The binder covers a mostly helical surface, with a strand at its edge, on a type II toxin-antitoxin system RelE/ParE family toxin from Phenylobacterium sp. Nonpolar and aromatic side chains lie there among acidic ones.

Target sequence: MAYRFSRKAAEDLENLYLYGAATFGVARAELYVAGLVEALEFLSHFPMAARARPELGPATRGHPYRSHIIFYRPDGANIFIQRIRHGGEDWQTIDA

Starting nanobody: QVKLQQSGGGLVQPGGSLRLSCAASESALSASSVGWYRQAPGNQRELVATILGRVPEWYADSVKGRFTISRDNAKNTVYLQMNNLEPGDTAVYYCNLKTARPGLKRIDYWGQGTQVTVSS

Here is the predicted structure of the unmutated complex.
Amino acid sequence: MAYRFSRKAAEDLENLYLYGAATFGVARAELYVAGLVEALEFLSHFPMAARARPELGPATRGHPYRSHIIFYRPDGANIFIQRIRHGGEDWQTIDA
Amino acid sequence: QVKLQQSGGGLVQPGGSLRLSCAASESALSASSVGWYRQAPGNQRELVATILGRVPEWYADSVKGRFTISRDNAKNTVYLQMNNLEPGDTAVYYCNLKTARPGLKRIDYWGQGTQVTVSS
């Protein structure tokens, strides 16, 4: 794969899927995450596309996707997904 | 109540392959996160791989490129294909299924465990 998840980002994705499946149904949750995966693929090809967020960490960038924000950093030929946070959350720190 | 029945472990030489199976008693896989954990003697249980429905797989660095998680929703079964096995892969492997219900706490279900031993 052209991207890797931190342990915390993998948990973030698991939580948003389980919440979405329970709340809106499996079909909507799968579509939401499929679009998120498309965003990850895009970022892996254009790792500098998202806005730099140096206040959140060295080399950290944030890419909005629907109601979430994908926080990542470039990582050689790949990208490293640090967190996937809900846009309405207070994310003054990124600790992945 | 979901029950998870594991199979497929055993003794194998280094470089060999095994496929672990985890059969769920109900068709709950499509609404669930599924993972494989392992625990070697004297160590804490560690996450090896996870899969969310049809969407991205996550692998621990120690197994990436060698292990593949997959699921067959028609058979309510999750698999872990383990290739190029090393002595460090020796452990008891557990499958785990996580579900969520609106307004309720998450529920974790665990398989009974399956021994994998890699020894020449």

Every structure and binding effect described here is predicted by computation, not measured. Numbering runs sequentially along each chain, without an antibody scheme.

All three binding loops touch the target initially. In CDR1, S33 hydrogen-bonds to target E14; in CDR2, L52 rests against target L13, E14 and Y17; in CDR3, A100 meets target L18. Each nanobody mutant is made from and compared with the parent sequence, the best design so far, which is replaced only when a mutant scores above it.

## Mutant 1

What follows from R to Y at position 54 and E to W at position 57?

Prediction: The mutant scores about level with the parent sequence. Y54 still touches target E30 but gives up the salt bridge, while W57 newly reaches target A10 and L13. Loss and gain may cancel.

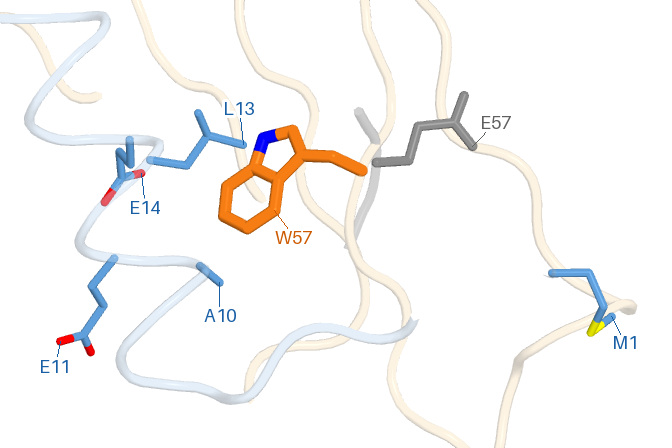
E to W at position 57 near target A10 and L13, with the old side chain gray, the new orange and target residues blue. In every panel, a dashed line is a polar contact in that particular model; a bond that most other predictions lack is treated as absent in the text.

## Mutant 2

How do S to R at position 33 and L to R at position 52 fare?

Prediction: They score far below the parent sequence, and the binder cannot be placed reliably. S33 and L52 both sit against target E14, so two long arginines may crowd this spot despite their complementary charge.

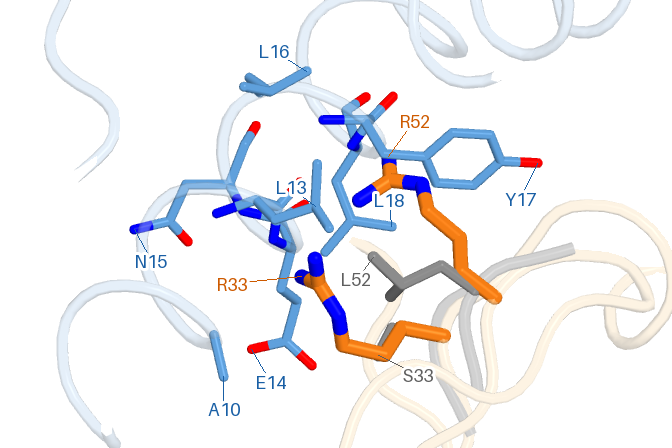
Arginines at binder positions 33 and 52, overlaid on the parent pose near target L13, E14 and Y17.

## Mutant 3

What happens with R to N at position 54 and R to L at position 106?

Prediction: The result is roughly a tie. N54 trades the salt bridge with target E30 for a hydrogen bond to its backbone and touches target V33. L106 loses arginine's hydrogen bond to target N15, perhaps offset by new packing elsewhere on target L13 and Y19.

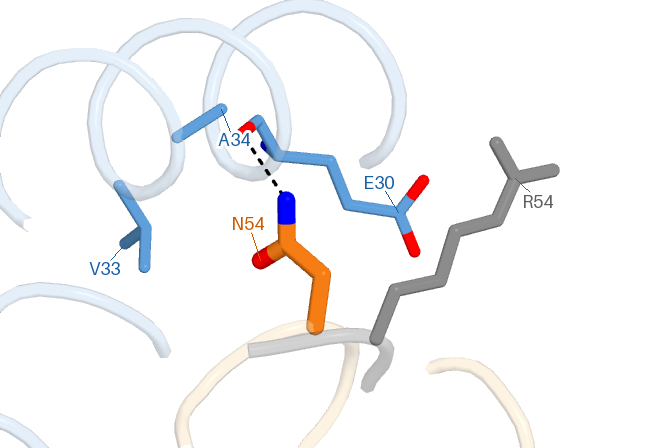
R to N at position 54, beside target E30 and V33.

## Mutant 4

In CDR3, what comes of K to H at position 98 and R to N at position 106?

Prediction: This pair scores below the parent sequence, with an uncertain pose. It removes two long, positive side chains from around target E14, N15 and L18, plausibly sacrificing reach and charge complementarity.

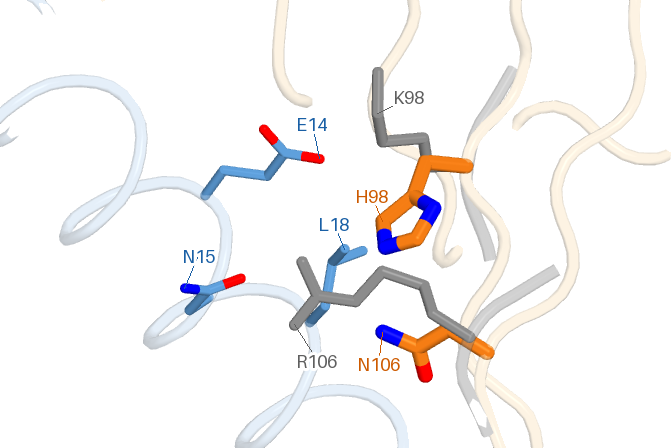
K to H at position 98 and R to N at position 106, with target E14, N15 and L18.

## Mutant 5

Where do S to A at position 33 and V to D at position 55 leave the design?

Prediction: It scores below the parent sequence, and no dependable pose emerges. Alanine lacks the hydroxyl for bonding to target E14, and aspartate puts charge where valine meets nonpolar target V33. Either could be responsible.

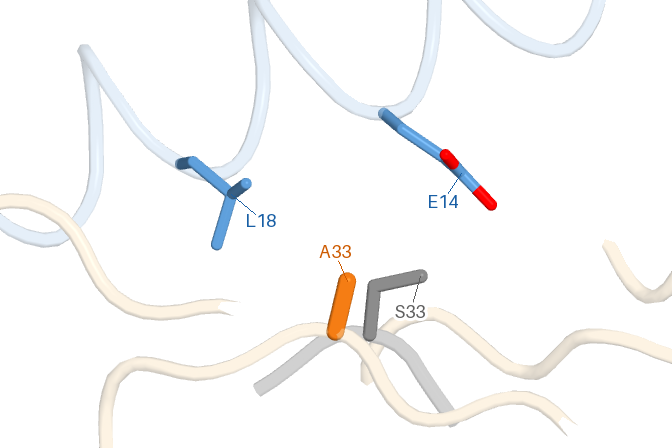
S to A at position 33, beside target E14 and L18.

## Mutant 6

What is the effect of G to N at position 53 and P to S at position 102?

Prediction: Mutant and parent sequence score about alike. Both positions make little contact: N53 only grazes target E30, and S102 loses proline's faint touch on target A22.

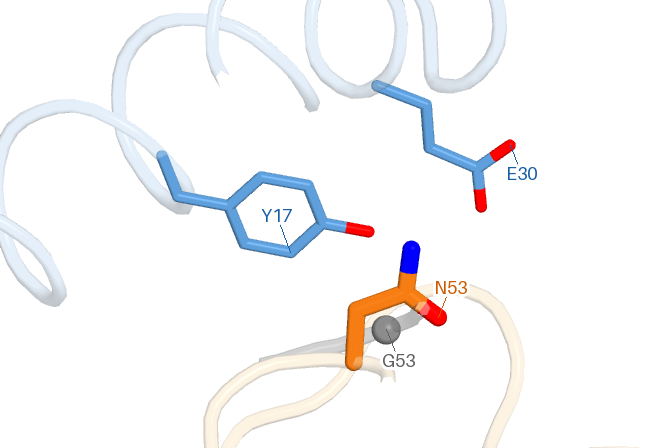
G to N at position 53, near target Y17 and E30.

## Mutant 7

How do A to G at position 31 and A to V at position 100 compare with the parent sequence?

Prediction: They score far above it and are carried forward. V100 extends alanine's contact with target L18 to Y19 and A22, and binder L104 also settles against target Y19. G31 takes over from binder S30 in making a backbone hydrogen bond to target Y17. The broader nonpolar packing probably helps, though neither mutation is tested alone.

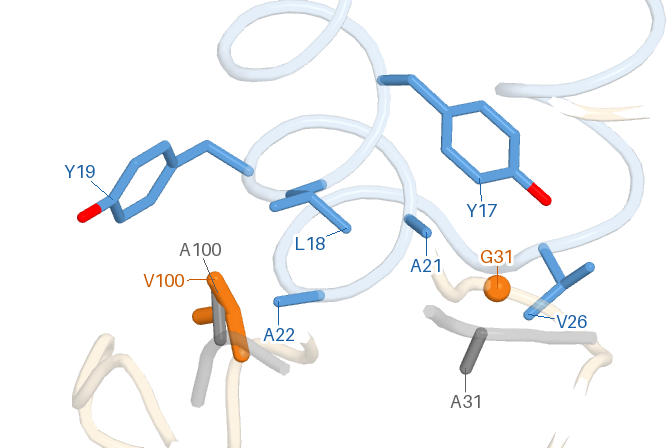
A to G at position 31 and A to V at position 100, with target Y17, L18, Y19 and A22.

## Mutant 8

What about R to N at position 54 with P to F at position 56?

Prediction: Scoring above the parent sequence, this mutant replaces it. Proline only brushes target F5, whereas F56 lies against target F5 and L13, suitable partners for an aromatic ring. R54 has no stable contact in the outgoing parent, while N54 makes a backbone hydrogen bond to target E30. Binder D61 also gains a salt bridge with target R4, so credit may be shared.

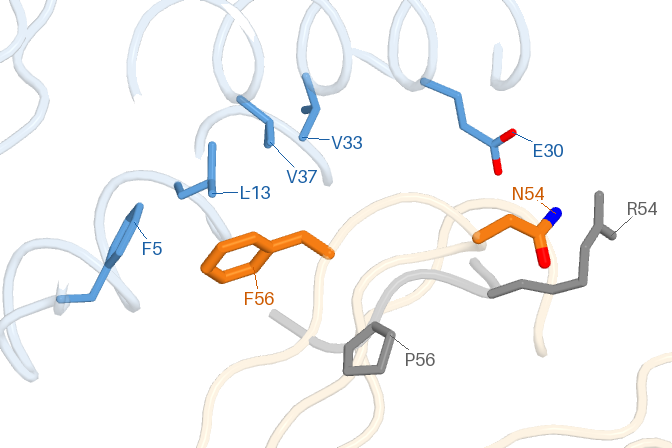
R to N at position 54 and P to F at position 56, with the old binder overlaid on the new pose near target F5, L13 and E30.

## Mutant 9

What results from L to H at both positions 52 and 104?

Prediction: The histidines score below the leucines. H52 still meets target L13, E14 and Y17, and H104 target Y19, but binder S33 and W58 lose their hydrogen bonds to the target. Polar rings may suit these largely nonpolar contacts less well.

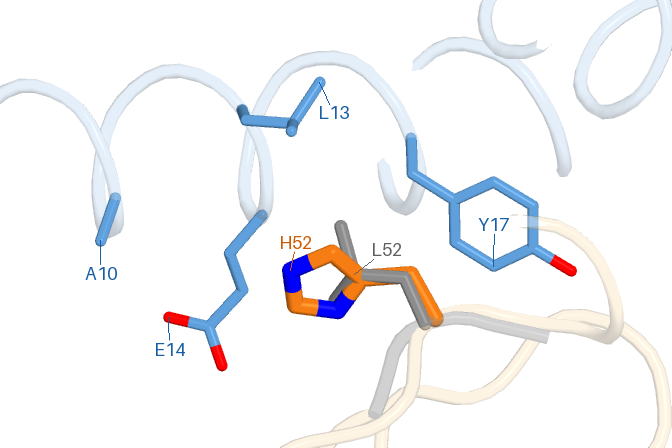
L to H at position 52, against target L13, E14 and Y17.

## Mutant 10

How does the design respond to G to D at position 31 and N to V at position 54?

Prediction: It scores below the parent sequence. V54 loses the backbone hydrogen bond to target E30. D31 keeps glycine's light contacts but brings charge near nonpolar target L18, A21 and V26, another possible cost.

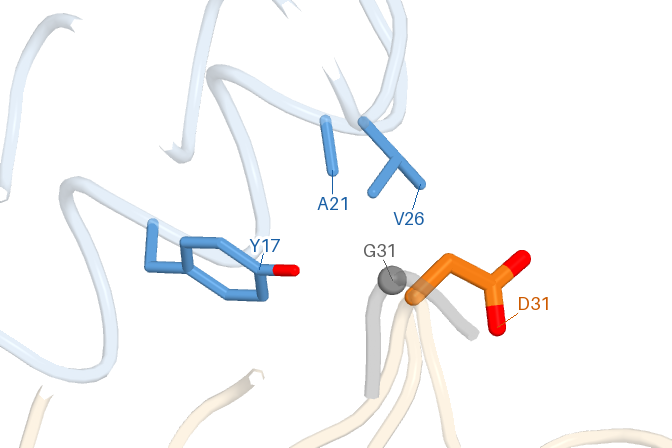
G to D at position 31, near target Y17, A21 and V26.

## Mutant 11

In CDR1, what follows from S to V at position 32 and S to W at position 33?

Prediction: The parent sequence scores above this mutant. V32 hardly engages the target. W33 keeps a hydrogen bond to target E14 and reaches target L13 and Y17, but binder L52 loses its hold on target L13 and E14, suggesting that tryptophan displaces it.

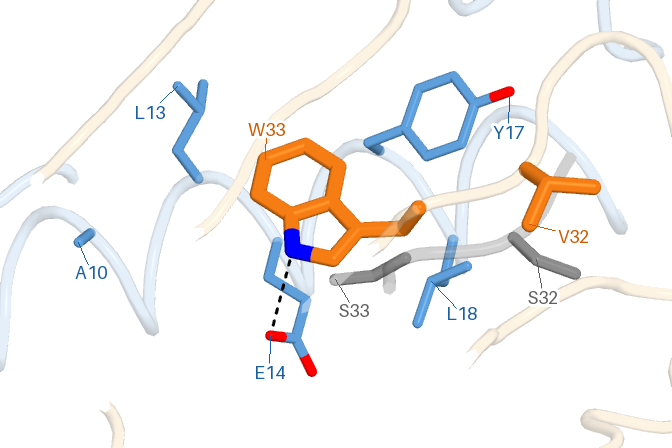
S to V at position 32 and S to W at position 33, with target L13, E14 and Y17.

## Mutant 12

What do L to I at position 52 and W to D at position 58 do?

Prediction: Together they score above the parent sequence, and both are kept. I52 retains leucine's target partners, while D58 gives up tryptophan's packing and its hydrogen bond to the backbone of target F5. Binder N54 gains packing and a hydrogen bond with target E30, but the contacts do not fully explain the improvement.

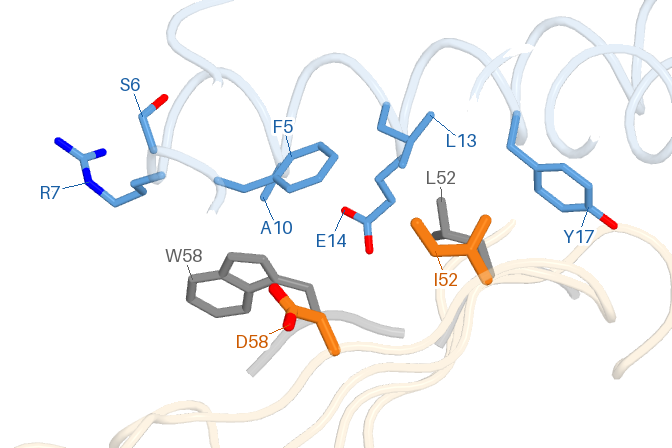
L to I at position 52 and W to D at position 58, with target F5, A10, L13, E14 and Y17.

## Mutant 13

How do S to W at position 32 and V to L at position 100 fare?

Prediction: The pair scores below the parent sequence. W32 only skims the target, and L100 meets the same residues as valine. Binder N54 and V55 each lose a contact with target E30, so the added bulk may shift the binder.

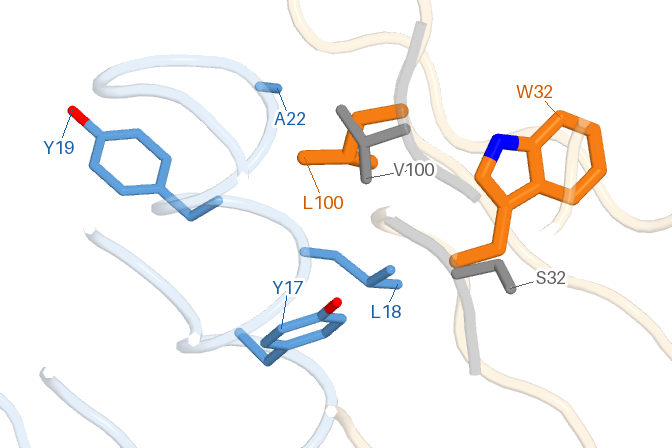
S to W at position 32 and V to L at position 100, with target Y17, L18, Y19 and A22.

## Mutant 14

What comes of S to V at position 30 and F to I at position 56?

Prediction: This mutant scores below the parent sequence. V30 leans on target V26 and I56 adds target V33 and V37, yet binder N54 and V55 lose contacts with target E30. That loss, or the missing aromatic ring, may outweigh the new packing.

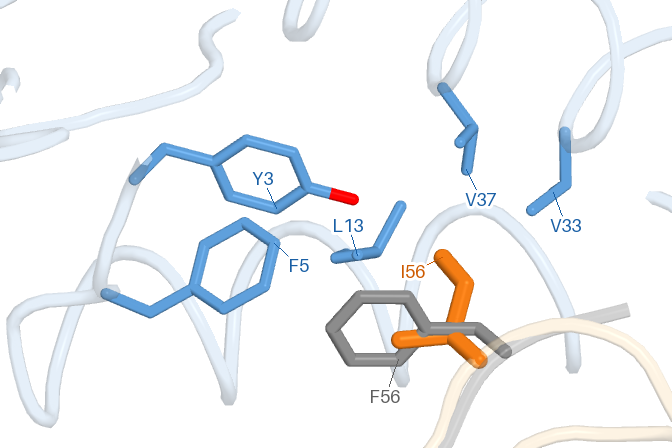
F to I at position 56, among target F5, L13, V33 and V37.

## Mutant 15

Where do S to E at position 30 and K to R at position 98 leave the design?

Prediction: It scores about even with the parent sequence, which stays. Binder E30 rests on target V26 and R98 turns lysine's packing on target E14 into a salt bridge, without evident net benefit.

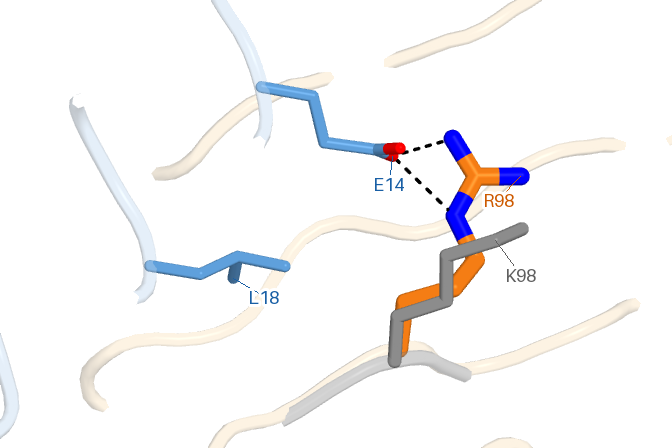
K to R at position 98, beside target E14 and L18.

## Mutant 16

What happens with G to S at position 53 and V to T at position 100?

Prediction: These mutations score below the parent sequence. S53 adds packing and a hydrogen bond to target E30, but T100 loses target Y19, and binder R106 loses its salt bridge with target E14. Threonine's hydroxyl may be a poor substitute for valine's methyl here.

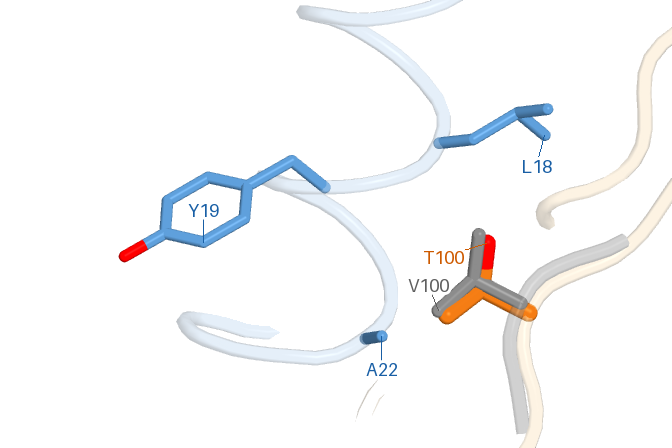
V to T at position 100, near target L18, Y19 and A22.

## Mutant 17

What is the effect of S to W at position 32 and G to W at position 53?

Prediction: The mutant scores far below the parent sequence and has no trustworthy pose. Both original residues just brush target Y17, where two large rings may not fit. Mutant 13 keeps a pose with W32, which casts suspicion on W53 or the combination.

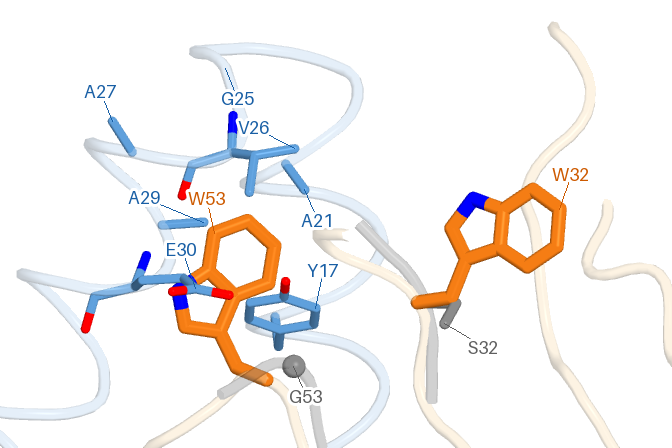
Tryptophans at binder positions 32 and 53, overlaid on the parent pose near target Y17, V26 and E30.

## What this target wants

The best design is mutant 12, which includes the mutations of mutants 7 and 8. It scores far above the starting nanobody, and its interface is modelled with confidence.

Final sequence: QVKLQQSGGGLVQPGGSLRLSCAASESALSGSSVGWYRQAPGNQRELVATIIGNVFEDYADSVKGRFTISRDNAKNTVYLQMNNLEPGDTAVYYCNLKTVRPGLKRIDYWGQGTQVTVSS

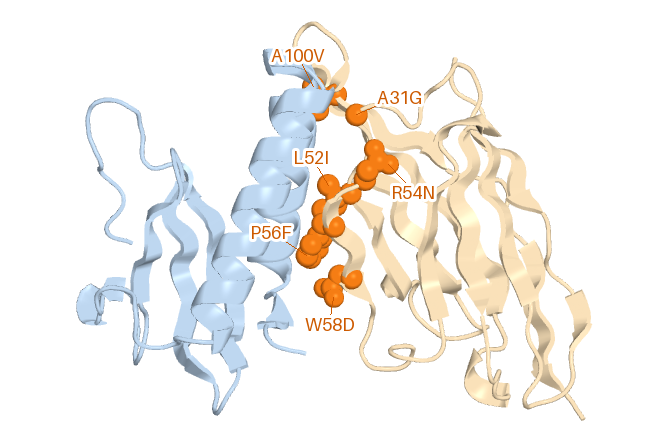
The final complex, with the target pale blue, the binder pale orange and side chains that differ from the start as orange spheres.

The predictions favor well-fitted nonpolar side chains on two patches. In CDR2, I52 covers target L13, E14 and Y17, V55 meets target V33, and aromatic F56 meets target F5 and L13. In CDR3, compact V100 covers target L18, Y19 and A22, with L104 also on target Y19.

They also favor polar partners for the target's glutamates: small S33 and long, positive K98 and R106 around target E14, and N54 hydrogen-bonding to target E30. Glycine suffices at binder positions 31 and 53, and tryptophan at 58 is dispensable.

Because mutations come in pairs, individual blame is tentative. Still, the predictions disfavor designs with bulk at binder positions 32 and 33, tryptophan at 53, or polar or charged replacements at 52, 55, 100 and 104. Added contacts alone do not ensure better predicted binding, especially when existing ones are disturbed.